# Substitutions at the interface between an antibody Fv and VraR

The surface covered by the binder was a largely helical patch on the response regulator protein VraR from Chloroflexota. It combined leucine and aromatic side chains with charged arginine and glutamate residues. All structures and outcomes described here came from computation, and none was checked by experiment.

Target sequence: MSGQQQVSKLTGRELEVLYLIARGWDNRQIAAYLHVEIRTVKYHTTNIYSKLGVKSRSEAIVWAWKHRITQDNR

Starting antibody Fv: VH: QVQLQESGPGLVKPSETLSLTCTVSGGSISSLYWTWIRQPPGKGLEWIGYINDDGSTLYNPSLKSRVTISVDTSKSQFSLKLSSVTAADTAVYYCATNVNRGLPPGGVMDVWGHGTTVTVSS VL: DIQMTQSPSSVSASVGDRVTITCRASQGISDFLAWYQQKPGKAPKLLIYAANRLQSGVPSRFSGSGSGTDFTLTISSLQPEDFATYYCQQFRNRPITFGQGTKVEIK

Predicted starting complex, target first:
Amino acid sequence: MSGQQQVSKLTGRELEVLYLIARGWDNRQIAAYLHVEIRTVKYHTTNIYSKLGVKSRSEAIVWAWKHRITQDNR
Amino acid sequence: QVQLQESGPGLVKPSETLSLTCTVSGGSISSLYWTWIRQPPGKGLEWIGYINDDGSTLYNPSLKSRVTISVDTSKSQFSLKLSSVTAADTAVYYCATNVNRGLPPGGVMDVWGHGTTVTVSS
Amino acid sequence: DIQMTQSPSSVSASVGDRVTITCRASQGISDFLAWYQQKPGKAPKLLIYAANRLQSGVPSRFSGSGSGTDFTLTISSLQPEDFATYYCQQFRNRPITFGQGTKVEIK
């Protein structure tokens, strides 16, 4: 499944959470940014990992950089 | 290609509710974020808030809960209501979204409507 | 709220000139910055996002640089269609905020 096809399965909130994960943000920072509780962010990360077929936050970060979810080269 | 068009009354009386509609064409309303921005005459841009594809909203605190943004997927429309308006709410109102999923979600807007002028006057 | 301050307020320039516009954030925003162009009576148009990423369809004479608090938009050789007002915008924090604008005018 291509990165564009996998991205299209993400909700708008899930894509935003993935973008912030790829920028190195932790769940507390993401929750504050989105004005939601930390457990809501955890719910989104679980769904992101399932939809992308990754097992961890580290794998999600690698996935996001590989598929250009962020445009910087870190 | 997604296109946006604002519509609504151009003149609103003080203390009443400003109500605008953004009609989406050339694509589906299932884009990620639907944003309202305004620009007072001769001034800069002010972010009002957004609604995302899961129905969650976020509003500029400066508008003190006077704002409601909603979506009607059956009509391919999203709307802005701003209550208890004053002359300070006179502005051009834009709806906007991001269609390129490579862009920072909820952060930047690559598709904008043409803008609609709303004047608050007795 | 993060305040965005642009400088200068206006630039008087000729076709072919190199134009530089600066934007300063009241606190660090990393690269969470965008630049928009707005012509009279028109909606803003996205030029640059993430401080230095050129939006599709935008001419390569536009470039962005900076990180943290200090950012620059550069037009390497001004064209007639570039006379407009330019806004920076941060998206590091909510509410999203814009600079007050820089008007680029014909000299």

Residues are numbered sequentially along each chain. In the starting model, the first two heavy-chain complementarity-determining regions (CDRs) met the target around Gly12, Glu16 and His35, while CDR-H3 lay against target Leu15 and Tyr19. The light chain covered target Tyr19, Leu20, Arg23, Trp25 and Tyr33. Each mutant was made from the best design so far, initially this Fv, and compared with it.

## 1. Light-chain F91Y

Light-chain Phe91, in CDR-L3, hydrogen-bonded through its backbone to target Tyr33. Replacing it with tyrosine was predicted to diminish binding, and the substitution was dropped. No reliable pose emerged. Tyrosine offers the same backbone, so the original contact did not explain the loss.

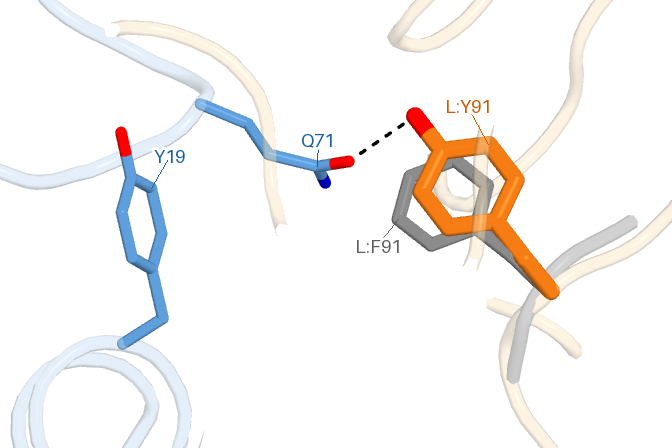
Light-chain F91Y is shown with the old side chain in gray, the new one in orange and target Tyr19 and Gln71 in blue. Only one of the repeated predictions is pictured each time, with dashes for its possible hydrogen bonds; some don't hold up in repeat predictions, and the text doesn't count them.

## 2. Heavy-chain L32S; light-chain S30R and D31Y

Heavy-chain Leu32 rested against target Gly12 and Leu15, while light-chain Ser30 and Asp31 held target Arg23 by a hydrogen bond and a salt bridge, respectively. Predicted affinity decreased, and the mutant was discarded. Its placement was uncertain, but removing a negative charge and adding a positive one beside that arginine may have been unfavorable.

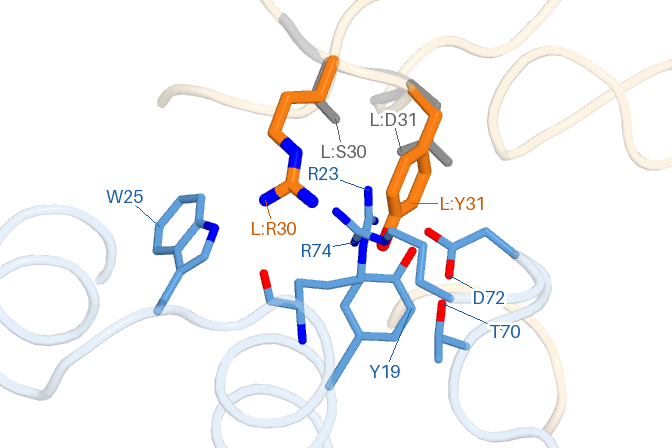
Light-chain S30R and D31Y are overlaid on the earlier pose, with target Tyr19, Arg23 and Trp25.

## 3. Heavy-chain G102K

Heavy-chain Gly102, in CDR-H3, only grazed target Ile69 and Gln71. Lysine left predicted affinity essentially unchanged, so the starting design was retained. Although heavy-chain Arg101 gained a hydrogen bond to the backbone of target Leu10, the lysine merely brushed target Arg68 and Ile69, suggesting a peripheral role.

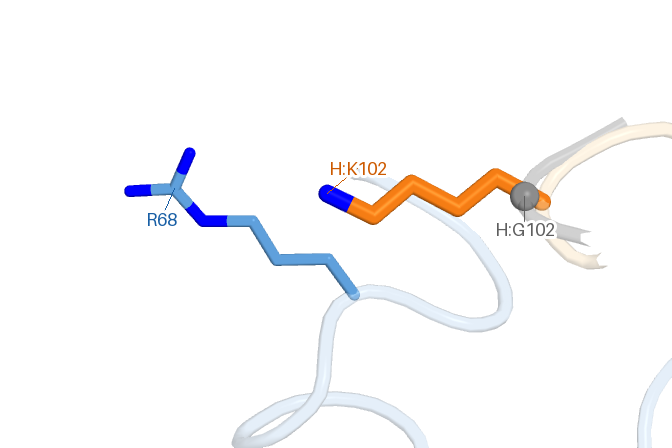
Heavy-chain G102K is shown with target Arg68.

## 4. Heavy-chain Y33T and D53Y; light-chain F32L

Heavy-chain Tyr33 hydrogen-bonded to target Glu16 and, like heavy-chain Asp53, to the backbone of target Gly12. Light-chain Phe32 nestled against target Tyr19, Leu20, Arg23 and Trp25. The mutant was predicted to bind far worse and was set aside. It could not be placed reliably; lost hydrogen bonding and reduced aromatic packing were both plausible causes.

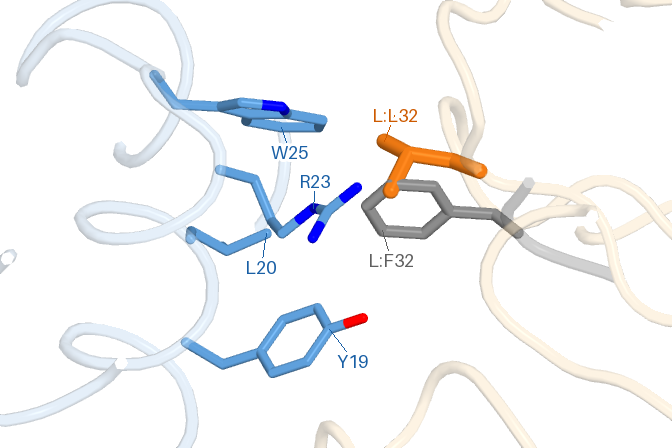
Light-chain F32L appears with target Tyr19, Leu20, Arg23 and Trp25.

## 5. Light-chain D31L

Leucine replaced light-chain Asp31, the CDR-L1 salt-bridge partner of target Arg23. Predicted affinity decreased sharply, and aspartate was kept. No dependable pose was obtained. Leucine is similar in size but uncharged, so the result pointed to the charge pair, which the earlier tyrosine substitution had also removed.

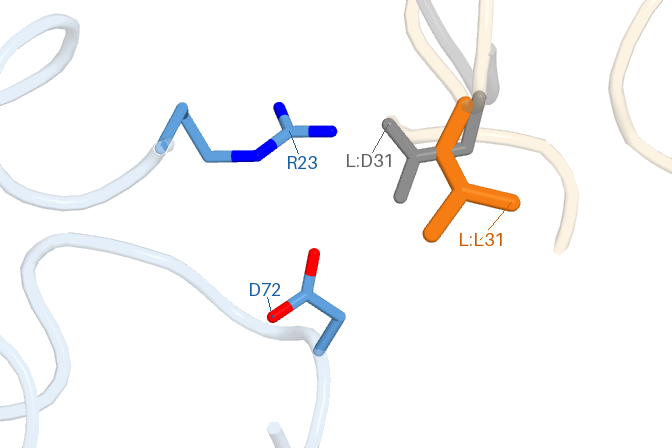
Light-chain D31L is superimposed on the earlier pose, with target Arg23 and Asp72.

## 6. Heavy-chain G102K, L103T and P105V

Within heavy-chain CDR-H3, Gly102 skimmed the target, Leu103 made no persistent contact, and Pro105 lay against target Leu15, Glu16 and Tyr19. Together the substitutions were predicted to boost binding, and this mutant became the best design so far.

Heavy-chain Val105 packed against target Glu16, Tyr19 and Leu20, whereas the new lysine and threonine made only glancing contacts. Heavy-chain Pro104 gained target Leu15, and heavy-chain Leu32 gained target Arg13 and Glu16. Losses included the salt bridge from light-chain Arg94 to target Glu16. The loop may have fitted the nonpolar surface better, although no single substitution could be credited.

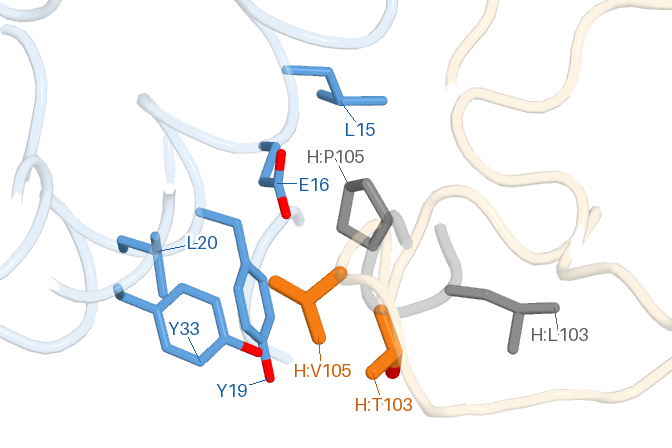
Heavy-chain P105V and L103T are shown with target Leu15, Glu16, Tyr19 and Leu20.

## 7. Heavy-chain Y33F and K102R; light-chain F32L and R94K

Heavy-chain Tyr33 now hydrogen-bonded to target Arg13 and Glu16, while heavy-chain Lys102 remained peripheral. Light-chain Phe32 contacted target Leu20, Arg23 and Trp25, and light-chain Arg94 hydrogen-bonded to target Tyr33. The combination was predicted to diminish binding greatly and was rejected. Its pose was unresolved, but losing the tyrosine hydroxyl or the light-chain aromatic ring could have contributed.

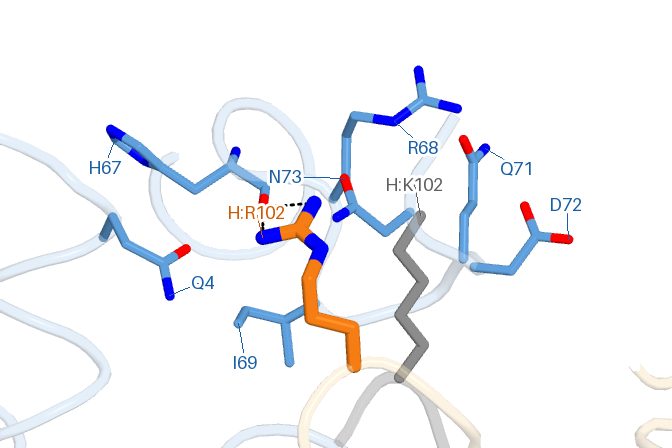
Heavy-chain K102R appears with target residues including Arg68, Gln71 and Asp72.

## 8. Heavy-chain L58Y and V105N; light-chain Y49H

Heavy-chain Leu58 leaned on target His35, and heavy-chain Val105 on target Glu16, Tyr19 and Leu20. Light-chain Tyr49, a framework residue, grazed target Asp72. A large decrease in predicted affinity ruled the mutant out. No trustworthy pose resulted, though a polar asparagine may have been poorly suited to the valine's partly hydrophobic surroundings.

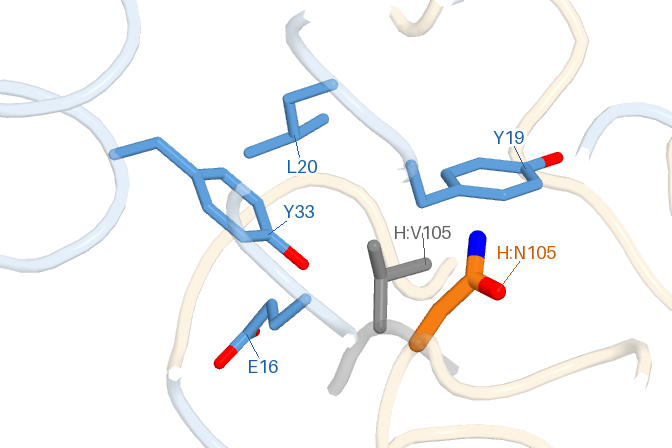
Heavy-chain V105N is shown with target Glu16, Tyr19, Leu20 and Tyr33.

## 9. Heavy-chain V105P; light-chain R53K and R94L

Heavy-chain Val105, against target Tyr19 and Leu20, reverted to proline. Light-chain Arg53 had brushed target Thr70 to Asp72, and light-chain Arg94 had engaged target Tyr33. This mutant was predicted to bind much worse and was not kept. Its placement was unclear; altered loop packing or leucine's inability to form a side-chain hydrogen bond might have been responsible.

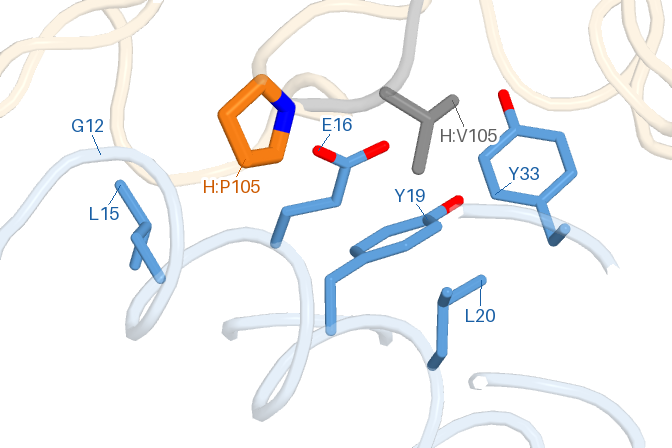
Heavy-chain V105P appears with target Leu15, Glu16, Tyr19 and Leu20.

## 10. Heavy-chain L58I and G106F; light-chain Y49D

Heavy-chain Leu58 contacted target His35, the backbone of heavy-chain Gly106 hydrogen-bonded to target Tyr33, and light-chain Tyr49 skimmed target Asp72. Predicted affinity decreased, so the substitutions were dropped. In a shifted pose, heavy-chain Ile58 met target Leu34, and heavy-chain Phe106 met target Leu15, Glu16 and Tyr19. Heavy-chain Tyr33 lost its hydrogen bond to target Glu16, perhaps because the added ring displaced the binder.

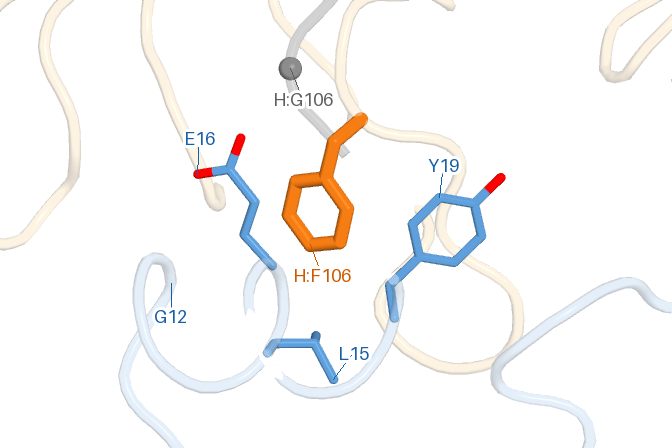
Heavy-chain G106F is shown with target Leu15, Glu16 and Tyr19, the old binder overlaid on the new pose.

## 11. Heavy-chain S56Q, L58P and R101N; light-chain R53T

Heavy-chain Ser56 grazed target Arg13, and heavy-chain Leu58 contacted target His35. Heavy-chain Arg101 reached target Leu15 and the Val7 backbone, while light-chain Arg53 was peripheral. The mutant was predicted to bind worse and was discarded. The pose shifted, with heavy-chain Gln56 taking over packing against target His35 and heavy-chain Asn101 retaining only target Leu15. Proline's constrained backbone may have disturbed CDR-H2.

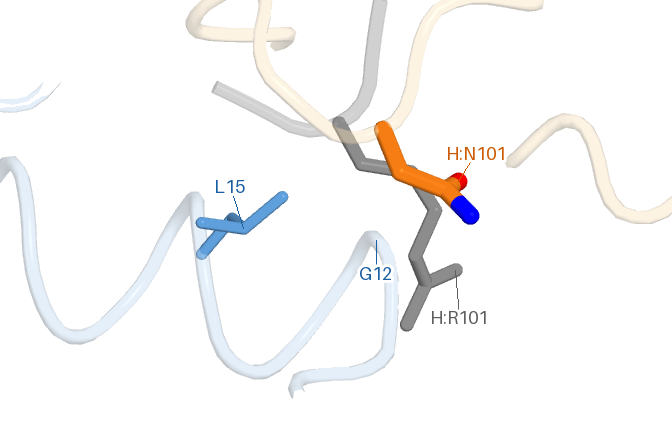
Heavy-chain R101N appears with target Gly12 and Leu15, the old binder superimposed on the new pose.

## 12. Heavy-chain V99T and R101V; light-chain R53W and R94W

Heavy-chain Val99 had no stable contact, whereas heavy-chain Arg101 reached target Val7 and Leu15. Light-chain Arg53 brushed target Thr70 to Asp72, and light-chain Arg94 engaged target Tyr33. Predicted affinity increased, and all four substitutions were carried forward.

Light-chain Trp53 packed against target Arg68 and Asp72, while light-chain Trp94 lay against target Tyr33 and hydrogen-bonded to its backbone. Neither new heavy-chain residue touched the target consistently, but heavy-chain Asp53 gained a salt bridge to target Arg13. Broad indole rings and less positive charge near the target's arginines may both have helped.

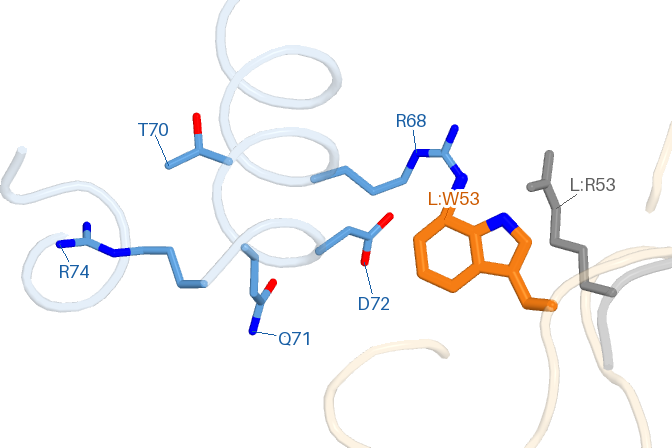
Light-chain R53W is shown with target Arg68, Gln71, Asp72 and Arg74.

## 13. Heavy-chain T103I; light-chain W53K, Q55E and F91Y

Heavy-chain Thr103 now contacted target Tyr19. In the light chain, Trp53 covered target Arg68 and Asp72, Gln55 lacked a lasting contact, and Phe91 hydrogen-bonded to target Tyr33. These substitutions were predicted to diminish binding and were not adopted. The new isoleucine and tyrosine preserved their predecessors' contacts, but light-chain Lys53 disengaged and the salt bridge to target Arg13 disappeared. Either loss could have mattered.

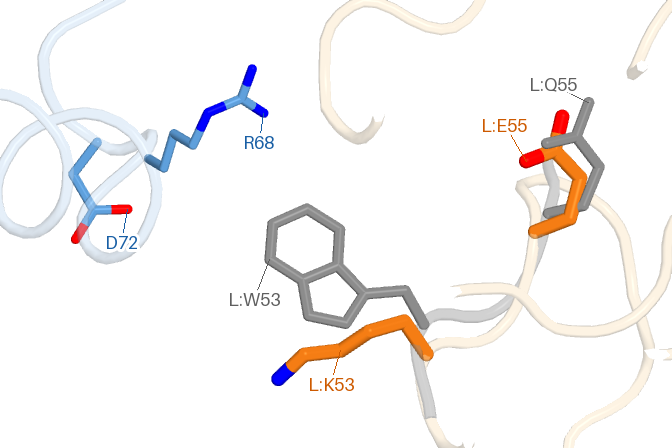
Light-chain W53K and Q55E appear with target Arg68 and Asp72.

## 14. Light-chain Y49P

Proline replaced light-chain Tyr49, which by now made no persistent contact with the target. The mutant was predicted to bind better and became the best design so far. Proline made no steady contact either, so the contacts left the gain unexplained.

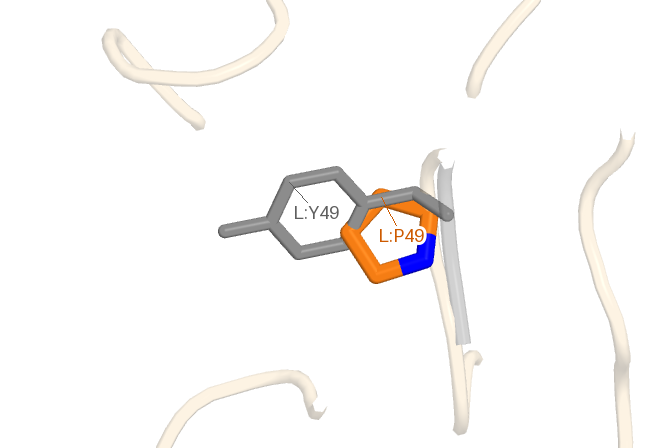
Light-chain Y49P is shown with no target residue close enough to be drawn.

## 15. Heavy-chain N52K

Heavy-chain Asn52, in CDR-H2, lightly touched target Arg13. Lysine was predicted to diminish binding severely and was rejected. It brought a positive charge close to that arginine, the pose shifted, and heavy-chain Tyr33 lost its hydrogen bond to the same residue. Repulsion was a likely cause, possibly compounded by the longer side chain.

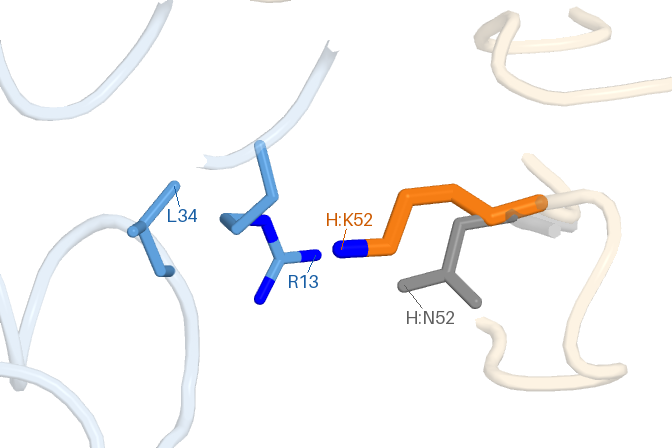
Heavy-chain N52K appears with target Arg13 and Leu34.

## 16. Heavy-chain L32E, N52E, L58H and G106Y

Heavy-chain Leu32 packed against target Gly12 and Arg13, and heavy-chain Leu58 against target His35. Heavy-chain Asn52 and Gly106 grazed target Arg13 and Glu16, respectively. Predicted affinity decreased steeply, and the mutant was dropped. It had no reliable pose. Any attraction between the glutamates and target Arg13 may have been outweighed by lost leucine packing or added bulk.

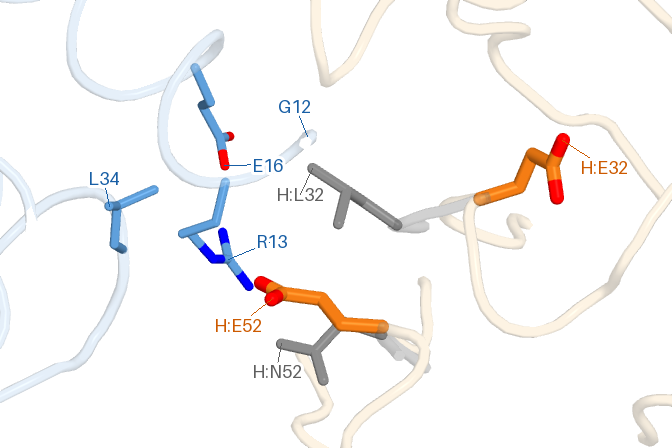
Heavy-chain L32E and N52E are overlaid on the earlier pose, with target Gly12, Arg13, Glu16 and Leu34.

## 17. Light-chain F32V

Light-chain Phe32 spanned target Tyr19, Leu20, Arg23 and Trp25. With valine in its place, the Fv was predicted to bind far worse, so phenylalanine stayed. The complex could not be modelled confidently. Valine probably could not reproduce the flat ring's fit, consistent with the earlier mutants carrying leucine here.

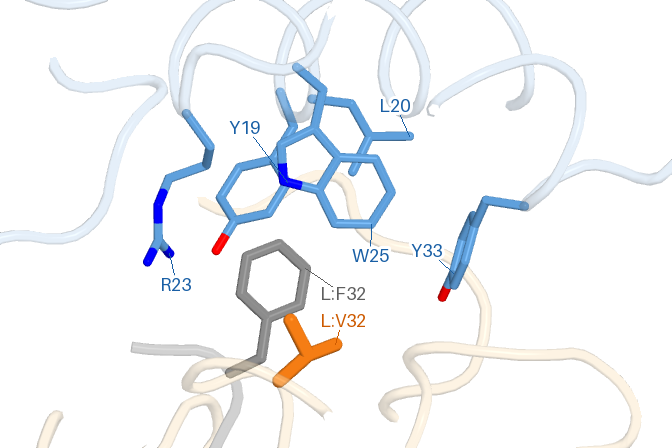
Light-chain F32V is shown with target Tyr19, Leu20, Arg23 and Trp25.

## 18. Heavy-chain Y50F; light-chain F32Y and F91L

Heavy-chain Tyr50 brushed target His35, light-chain Phe32 occupied the patch around target Leu20 and Trp25, and light-chain Phe91 hydrogen-bonded to target Tyr33. The substitutions were predicted to diminish binding greatly and were discarded. The Fv adopted a different pose, with light-chain Tyr32 hydrogen-bonding to target Arg23, and heavy-chain Phe50 and light-chain Leu91 grazing target Ile61 and Trp65, respectively. The original patch may not have accommodated a hydroxyl, although that change was not isolated.

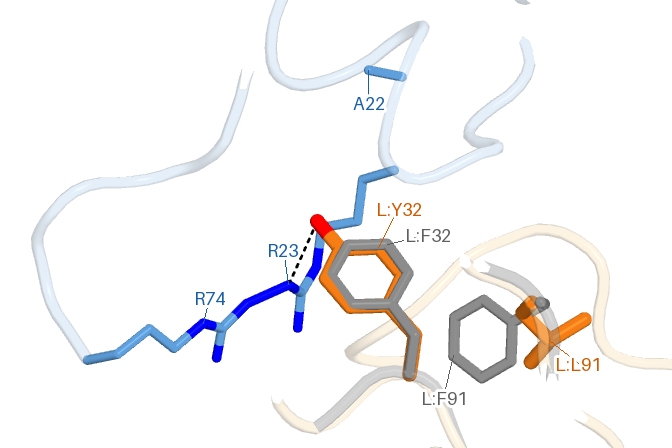
Light-chain F32Y and F91L appear with target Ala22, Arg23 and Arg74, the old binder overlaid on the new pose.

## The resulting design and the target's preferences

Mutant 14 was the best design overall, carrying heavy-chain V99T, R101V, G102K, L103T and P105V with light-chain Y49P, R53W and R94W. It was predicted to bind far better than the starting Fv, and its interface was modelled with moderate confidence.

Final sequence: VH: QVQLQESGPGLVKPSETLSLTCTVSGGSISSLYWTWIRQPPGKGLEWIGYINDDGSTLYNPSLKSRVTISVDTSKSQFSLKLSSVTAADTAVYYCATNTNVKTPVGGVMDVWGHGTTVTVSS VL: DIQMTQSPSSVSASVGDRVTITCRASQGISDFLAWYQQKPGKAPKLLIPAANWLQSGVPSRFSGSGSGTDFTLTISSLQPEDFATYYCQQFRNWPITFGQGTKVEIK

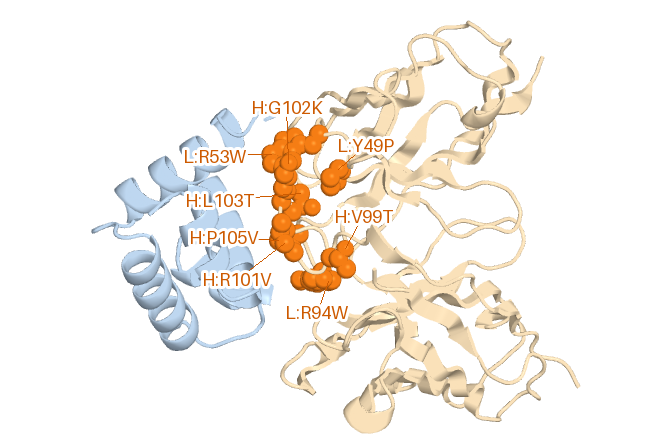
The final complex is shown with the target in pale blue, the binder in pale orange and side chains differing from the start as orange spheres.

The predictions most clearly favored light-chain Asp31, an acidic partner for target Arg23, and light-chain Phe32, a nonpolar ring against target Tyr19, Leu20 and Trp25. Combined substitutions gave less direct support for heavy-chain Tyr33 and Asp53 as polar partners around target Arg13 and Glu16, and for heavy-chain Leu32 and Leu58 as flanking packing residues. The favored models covered the helix around target Tyr19 with compact heavy-chain Thr103, Pro104 and Val105, and set light-chain Trp94 against target Tyr33. Light-chain Trp53 and Pro49 were also retained, though neither was a principal contact in the final model.

The predictions disfavored a positive charge at heavy-chain position 52, loss of the acid at light-chain position 31, a smaller side chain at light-chain position 32, and tyrosine at light-chain position 91. More tentatively, they argued against a polar residue at heavy-chain position 105 and a bulky ring in place of heavy-chain Gly106.